# Side-chain changes in a nanobody against a dinitrogenase iron-molybdenum cofactor protein

The nanobody covered a largely nonpolar surface formed by two helices, the loops beside them and a short stretch of strand. Its target was a Clostridiaceae protein annotated as dinitrogenase iron-molybdenum cofactor, possibly a single domain of it.

Target sequence: MRIAVAVTGDIISDHFGHCENYQVFELENGEIIKEENHKNPGHAPGITPPIFVAGLNVEAAIGGTVGQGAVDVMKEAGVDVILGVSGDPRTAAKDYAAGKLSTDADAIKKCGNC

Starting nanobody (VHH): QVQLVESGGGLVQAGGSLRLSCAASGFTIEDSFMHWYRQAPGKEREWVAAIYGRRGFTHYADSVKGRFTISRDNAKNTVYLQMNSLKPEDTAVYYCNVFLLRDSGGYRFYWGQGTQVTVSA

This is the structural model for those sequences.
């Protein structure tokens, strides 16, 4: 199981698309067995943050907030997008793998009003 | 050593079809972000299509959506661009490009030499 987390300053980023790095945690039996760090490429020809994350071969992507277009790109790629999350990236990855983490419904409503 | 070699360009009537190929070497296309770009005379190079991820997800520029199809054969390490319903506006040099993920978390862009596509009215 591979899980991407948007990270700024060693914590989950408030801004999924403008984070410093995407950390990828590989888990087996609820434990992290591998960590990867991927510098956010920003926007470049043919690459946007959601496309980049979808290309990291992850089952889920975790962050604070992101625009609906980015959610749609990642969901089309089969990535489970989990928003409204803060705190420690490793804890969030473990919580997702344990089935304890889901998107904050209030965060979705707030993005819908933007 | 990363190399990208495009082929399949040529002259075709408006409404016709062409299939471009990009043979890649020095890396595995399945682990990479593969692109087609094009550049018409006197214009800036523009992005056309991408294929990426092990599941082979694709995205297209609005100007080609529904007419062009990017695909790949991972066993042959080759990317394709099927171009249908061609228009004179599609006349350009078409480039294969890779955005290559490194183990260190960085990235690099590599370009092919290009193949000419000419669409006559």
């Amino acid at each position: 199981m591979r899980i991407a987390v948007a990270v700024t300053g060693d914590i989950i980023s408030d801004h999924f698309g403008h984070c410093e790095n995407y950390q990828v945690f590989e888990l087996e039996n609820g434990e992290i067995i591998k960590e990867e760090n991927h510098k956010n490429p920003g926007h470049a020809p043919g690459i946007t943050p959601p496309i980049f994350v979808a290309g990291l071969n992850v089952e889920a992507a975790i962050g604070g907030t992101v625009g609906q277009g980015a959610v749609d790109v990642m969901k089309e790629a089969g990535v489970d997008v989990i928003l409204g999350v803060s705190g420690d990236p490793r804890t969030a990855a473990k919580d997702y793998a344990a089935g304890k983490l889901s998107t904050d419904a209030d965060a979705i409503k707030k993005c819908g009003n933007c | 050593q990363v190399q990208l070699v495009e082929s399949g360009g040529g002259l075709v009537q408006a409404g016709g079809s062409l299939r471009l190929s990009c043979a890649a070497s020095g890396f595995t296309i399945e682990d990479s972000f593969m692109h087609w770009y094009r550049q018409a005379p006197g214009k800036e190079r523009e992005w056309v299509a991408a294929i990426y991820g092990r599941r082979g997800f694709t995205h297209y520029a609005d100007s080609v959506k529904g007419r062009f199809t990017i695909s790949r054969d991972n066993a042959k390490n080759t990317v394709y661009l099927q171009m249908n319903s061609l228009k004179p506006e599609d006349t350009a040099v078409y480039y294969c490009n890779v955005f290559l993920l490194r183990d260190s978390g960085g990235y690099r862009f590599y370009w092919g030499q290009g193949t000419q596509v000419t669409v006559s009215a």

All structures were computed, and the variants were ranked by their predicted interfaces, with nothing measured. Each variant was built on, and compared with, the best design up to that point, called the working design. Numbering runs sequentially along each chain and follows no antibody scheme. Residues belong to the nanobody unless identified as the target's.

## Phe33→Tyr + Phe109→His

Phe33 in CDR1 lay against target Ile47, Ile51, Phe52 and Gly55, while Phe109 in CDR3 only grazed target Ala44 and Pro45. The variant ranked higher and became the working design.

Tyr33 lost the contact with target Ile51 but kept the others and formed a hydrogen bond to the backbone of target Phe52. His109 made no lasting contact. A ring that both packs and anchors itself through a hydroxyl plausibly explained the gain, although neither change was tested alone.

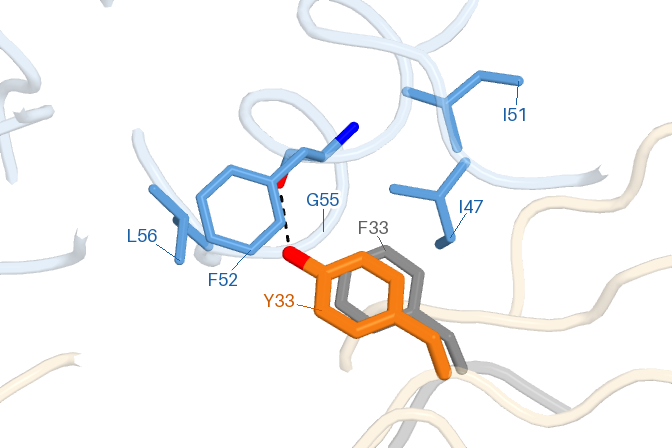
Phe33→Tyr near target Ile47, Ile51, Phe52 and Gly55, with the old side chain gray, the new one orange and target residues blue. Throughout, dashed lines are the polar contacts of just the one model drawn; the discussion ignores those that don't recur across predictions.

## Arg55→Glu + Tyr107→Ile

Arg55 in CDR2 brushed target Ala77 and Gly78. Tyr107 in CDR3 hydrogen-bonded to target His38 and rested on target Phe52. This pair ranked far lower and was discarded.

No reliable binding pose was predicted. Isoleucine could not supply the tyrosine's hydrogen bond, and glutamate put a negative charge near target backbone carbonyls, so either change could have been responsible.

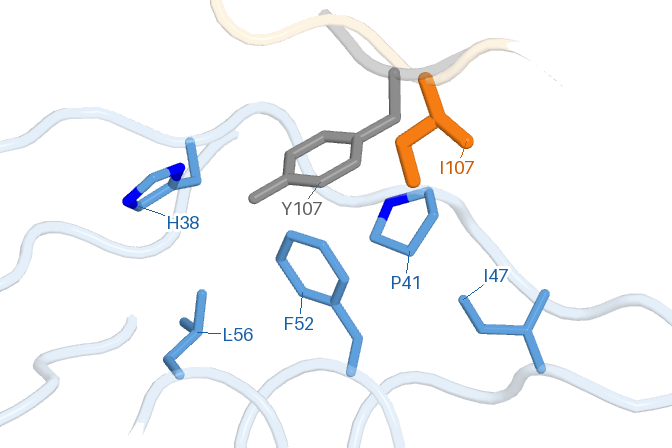
Tyr107→Ile beside target His38, Pro41, Ile47 and Phe52.

## Leu101→Asp + Gly105→Ile

Within CDR3, Leu101 lightly touched target His38, and Gly105 shared a backbone-to-backbone hydrogen bond with target Lys39. The result ranked lower, leaving the working design unchanged.

Neither new residue held a steady contact, and Tyr107 lost its bond to target His38. A branched side chain in place of glycine may have disfavored the loop shape needed to meet the target strand, though the new charge at 101 may also have mattered.

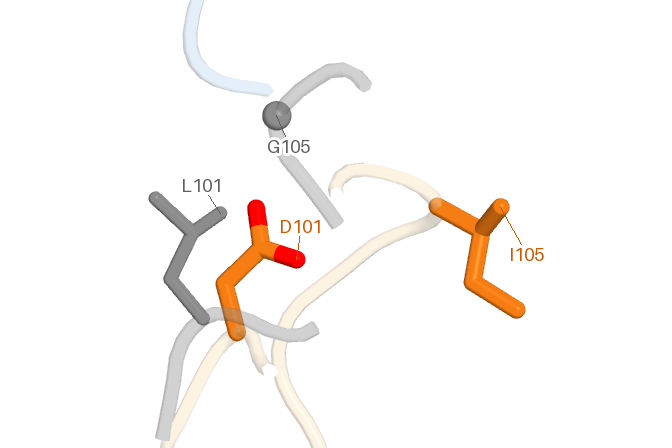
Leu101→Asp and Gly105→Ile, with the old binder laid onto the new pose and no target residue close enough to draw.

## Ser32→Tyr + Tyr52→Val

Ser32 in CDR1 had no persistent contact, whereas Tyr52 in CDR2 covered target Ile51, Ala54 and Gly55 on the central helix. Ranking higher, the variant was adopted as the working design.

Tyr32 also stayed clear of the target, and Val52 retained target Ala54 and Gly55. Nearby, Phe57 gained contacts with target Ile51 and Val73, and Arg55 bonded to the backbone of target Val58, while framework Tyr37 lost its bond to the backbone of target Pro45. The smaller residue at 52 may have let CDR2 settle more closely against the helices.

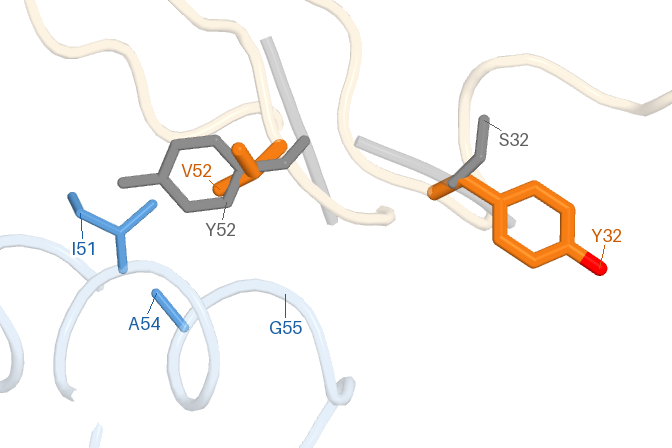
Ser32→Tyr and Tyr52→Val, shown with target Ile51, Ala54 and Gly55.

## Gly53→Ser + Arg54→Tyr

At the CDR2 turn, Gly53 just reached target Gly55, and Arg54 leaned on target Asn57. Replacing both gave a far lower rank, and neither change was kept.

The prediction yielded no dependable pose. Glycine permits tight turns and close approach, which even serine might have hindered, while a rigid ring may have substituted poorly for the flexible arginine.

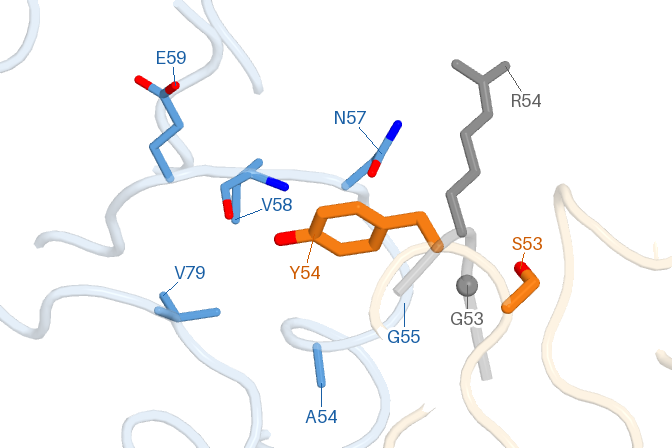
Gly53→Ser and Arg54→Tyr near target Ala54, Gly55 and Asn57, with the variant laid onto the earlier design's pose.

## Phe57→Val + Tyr107→Met

Phe57 in CDR2 bridged both helices, touching target Ile51, Val73, Glu76 and Ala77. Tyr107 still engaged target His38 and Phe52. The combination ranked far lower and was set aside.

Its placement on the target was uncertain. Removing an aromatic ring from each side of the interface probably cost too much packing, and methionine lacked the tyrosine's hydroxyl.

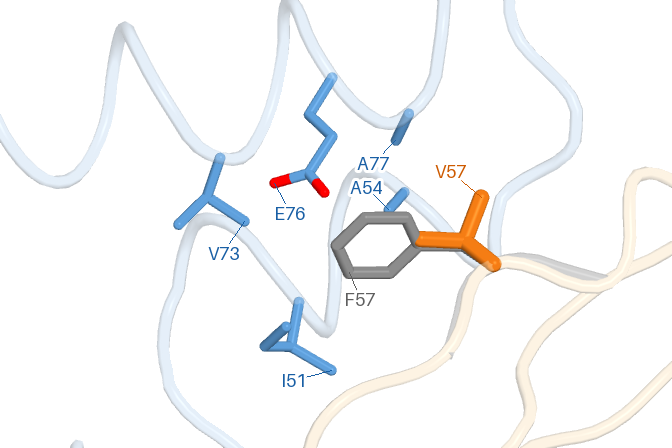
Phe57→Val near target Ile51, Val73, Glu76 and Ala77, with the variant laid onto the earlier design's pose.

## Phe99→Met + Asp103→Arg

Phe99 in CDR3 sat against target Pro41, Ile47 and Phe52, and Asp103 had no stable contact. The ranking was essentially unchanged, so the working design stood.

Met99 held target Ile47 and Phe52, while Arg103 remained unengaged. Leu101 now reached target Phe52, and Tyr107 met target Pro41 but gave up its bond to target His38. Methionine appeared able to serve this nonpolar patch, with gains and losses roughly balancing.

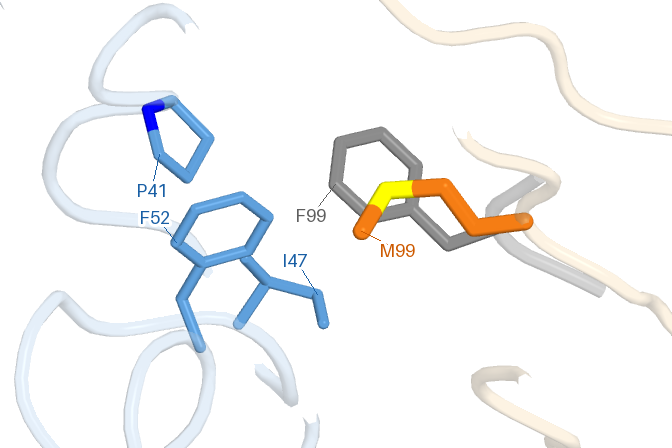
Phe99→Met beside target Pro41, Ile47 and Phe52.

## Tyr33→Phe + Phe99→Thr

Both Tyr33 and Phe99 contacted target Ile47 and Phe52. Tyr33 added its hydrogen bond and a contact with target Gly55, and Phe99 reached target Pro41. This variant ranked far lower and was dropped.

Phe33 kept only target Phe52 and Gly55, and Thr99 made no steady contact. The bonds from Gly105 and Tyr107 to the target strand also disappeared. Threonine was probably too short and polar for the patch, loosening CDR3 just as the hydroxyl at 33 was removed.

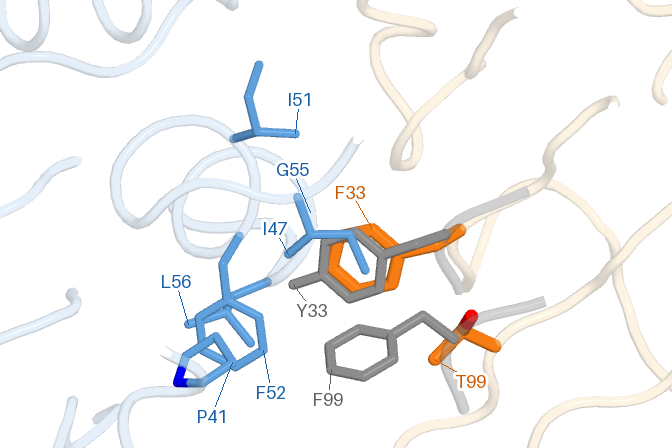
Tyr33→Phe and Phe99→Thr with target Pro41, Ile47, Phe52 and Gly55.

## Gly53→Gln + Arg55→Asp

Gly53 skimmed target Gly55, while Arg55 donated hydrogen bonds to the backbone of target Val58, Ala77 and Gly78. With both replaced, the design ranked far lower and was not retained.

No pose could be assigned with confidence. Aspartate cannot donate to backbone carbonyls as arginine does, and glutamine may have crowded the turn. Each position had now featured in two large falls, but never alone.

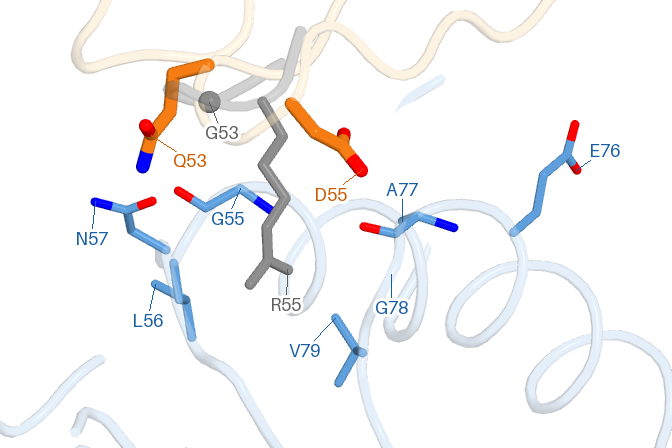
Gly53→Gln and Arg55→Asp near target Gly55, Ala77 and Gly78, with the variant laid onto the earlier design's pose.

## Phe57→Thr + Tyr107→Gln

These changes replaced the Phe57 ring spanning the target helices and the Tyr107 ring beside target His38 and Phe52. A far lower rank followed, and the working design was kept.

Again the complex lacked a well-defined pose. Both replacements could form hydrogen bonds, suggesting that polar groups did not make up for the two broad aromatic faces.

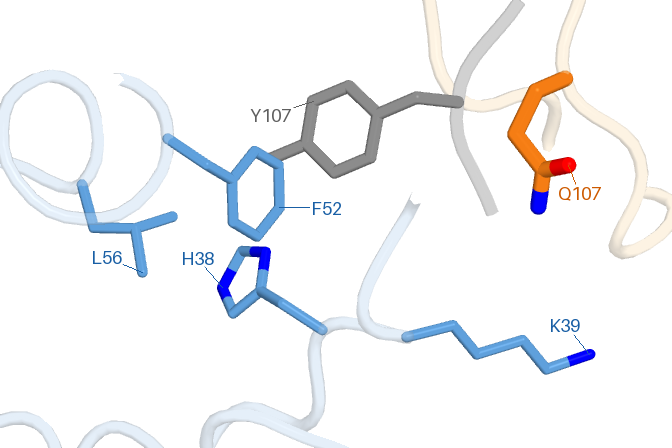
Tyr107→Gln near target His38, Lys39 and Phe52, with the variant laid onto the earlier design's pose.

## Val52→Ile + Phe57→Val

Val52 contacted target Ala54 and Gly55, and Phe57 lay across target Ile51, Val73, Glu76 and Ala77. The variant ranked lower and was not carried forward.

Ile52 traded target Gly55 for Ile51, while Val57 reached only target Ala77, apparently too short to bridge the helices. A pose survived here, hinting that the loss of Tyr107 had contributed to the larger fall when Val57 was paired with Met107.

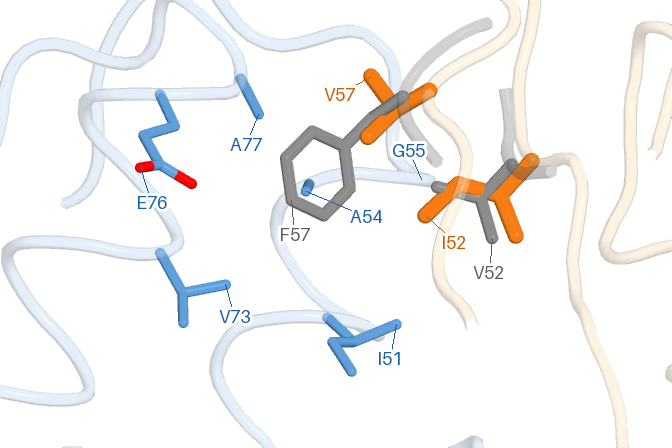
Val52→Ile and Phe57→Val with target Ile51, Ala54, Val73 and Ala77.

## Tyr33→Leu + Gly53→Ser

Tyr33 packed against target Ile47, Phe52 and Gly55 and bonded to the helix backbone, with Gly53 also grazing target Gly55. Together the changes ranked far lower and were abandoned.

The model found no convincing pose. Leucine offered neither ring nor hydroxyl, but Ser53 had appeared in an earlier large fall, so the cause remained ambiguous.

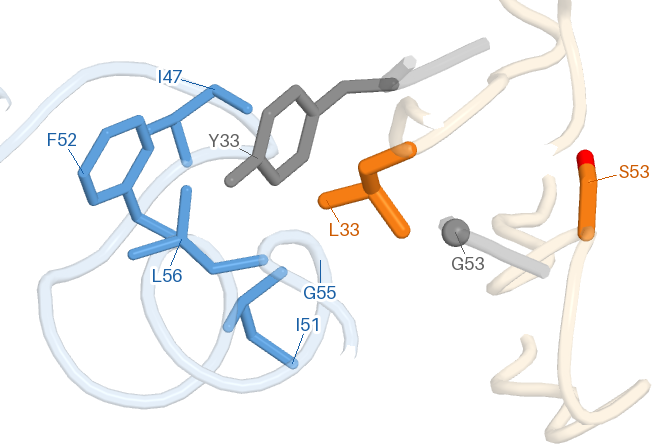
Tyr33→Leu and Gly53→Ser with target Ile47, Ile51, Phe52 and Gly55.

## Ala50→Met + Leu101→Arg

Ala50 in CDR2 had no regular contact, and Leu101 only brushed target His38. The pair ranked lower than the working design, which remained in place.

Met50 reached target Ile51, and Arg101 lay against target His38 and bonded to the backbone of target Asn37. Tyr37 also regained its bond to target Pro45. These added contacts did not explain the decline.

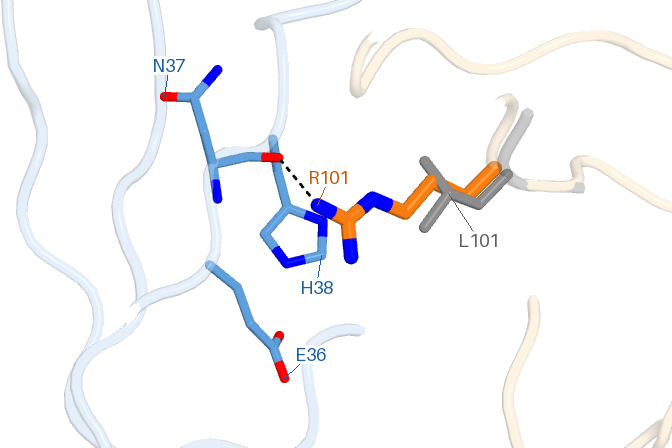
Leu101→Arg beside target Glu36, Asn37 and His38.

## Phe99→Met + Ser104→Asp

Phe99 touched target Pro41, Ile47 and Phe52, and Ser104 in CDR3 made a glancing contact with target Lys39. This variant ranked higher, and both changes entered the working design.

Met99 kept target Ile47 and Phe52, Val52 gained target Ile51, and Leu101 settled against target His38. Asp104 still only grazed target Lys39, although their opposite charges may have helped. Met99 had given no gain alongside Arg103, so the difference probably lay in the partner change, with a more negative loop perhaps favored.

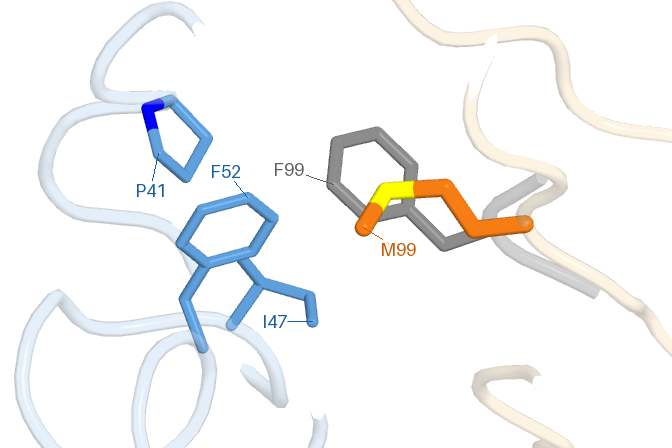
Phe99→Met next to target Pro41, Ile47 and Phe52.

## Tyr33→Phe + Gly105→Pro

Tyr33 hydrogen-bonded to the backbone of target Phe52, as Gly105 did to that of target Lys39. The new design ranked lower and was passed over.

Phe33 preserved the packing without the hydrogen bond. Pro105 made no stable contact, and Leu101 slipped off target His38. Proline restricts the backbone and lacks an amide hydrogen, so the loss of two polar anchors was a plausible cause.

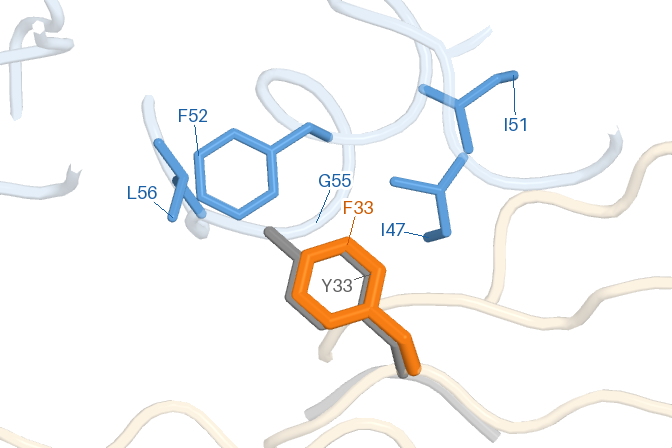
Tyr33→Phe with target Ile47, Ile51, Phe52 and Gly55.

## Tyr33→Asn + Phe57→Gly

Tyr33 covered target Ile47, Phe52 and Gly55, and Phe57 now rested on target Val73, Glu76 and Ala77. Their replacement ranked far lower, and the working design stayed.

No trustworthy pose emerged. A small polar residue and a glycine presumably left too little nonpolar surface against either helix.

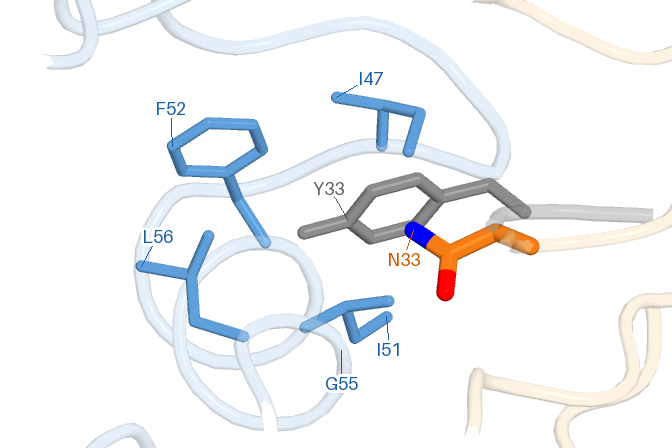
Tyr33→Asn near target Ile47, Phe52 and Gly55, with the variant laid onto the earlier design's pose.

## Tyr33→Phe + Met99→Ile

Tyr33 and Met99 shared target Ile47 and Phe52, with the tyrosine also bonding to the helix backbone and touching target Gly55. The variant ranked far lower and was not adopted.

Phe33 again packed without a hydrogen bond, and Ile99 reached only target Ile47. His35 lost target Ile47, and Val52 lost target Ile51 and Ala54. Phe33 had accompanied a smaller fall with Pro105, so isoleucine probably contributed substantially. Like threonine, it branches near the backbone and has less reach than methionine or phenylalanine.

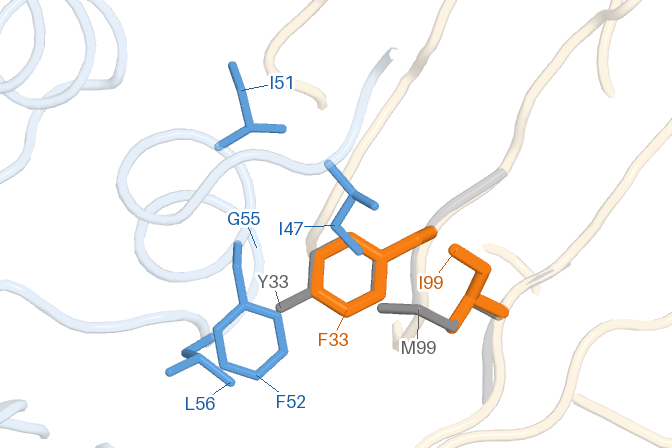
Tyr33→Phe and Met99→Ile with target Ile47, Ile51, Phe52 and Gly55.

## Ser32→Tyr + Phe33→Tyr + Tyr52→Val + Phe99→Met + Ser104→Asp + Phe109→His

The best design carried these six changes. It ranked far higher than the starting nanobody, and its interface was predicted with confidence.

Final sequence: QVQLVESGGGLVQAGGSLRLSCAASGFTIEDYYMHWYRQAPGKEREWVAAIVGRRGFTHYADSVKGRFTISRDNAKNTVYLQMNSLKPEDTAVYYCNVMLLRDDGGYRHYWGQGTQVTVSA

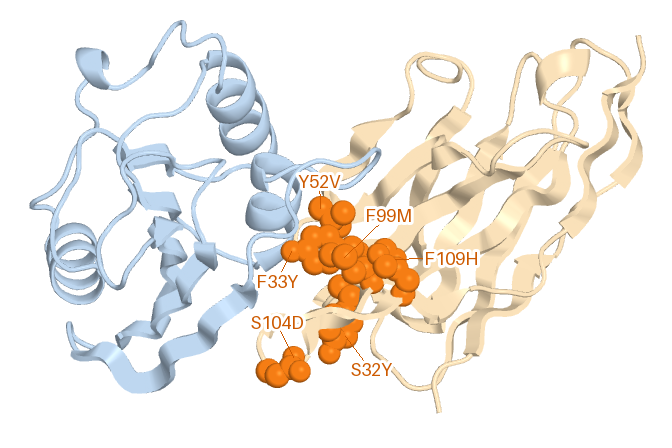
The whole final complex, with the target pale blue, the binder pale orange and side chains that differ from the start as orange spheres.

Because changes came in pairs, individual preferences were inferred. The predictions favored nonpolar cover of target Ile47, Ile51 and Phe52, supported by hydrogen bonds to the target backbone. At the center this meant tyrosine at 33, for both ring and hydroxyl, and a long nonpolar side chain such as methionine or phenylalanine at 99. His35, Trp47 and His59 supplied surrounding contacts.

In CDR2, the predictions favored compact valine at 52, glycine at 53, arginines at 54 and 55 along the target loops, and phenylalanine at 57 against target Val73, Glu76 and Ala77. At the target strand they favored leucine at 101, glycine at 105 for backbone pairing and tyrosine at 107, which ended up against target Lys39 and Pro41. Aspartate at 104 may have helped, while Tyr32 and His109 had no evident interface role.

The predictions disfavored variants that removed the rings at 33, 57 or 107, replaced either glycine, made 55 acidic, or put threonine or isoleucine at 99. Extra contacts alone did not ensure a higher rank.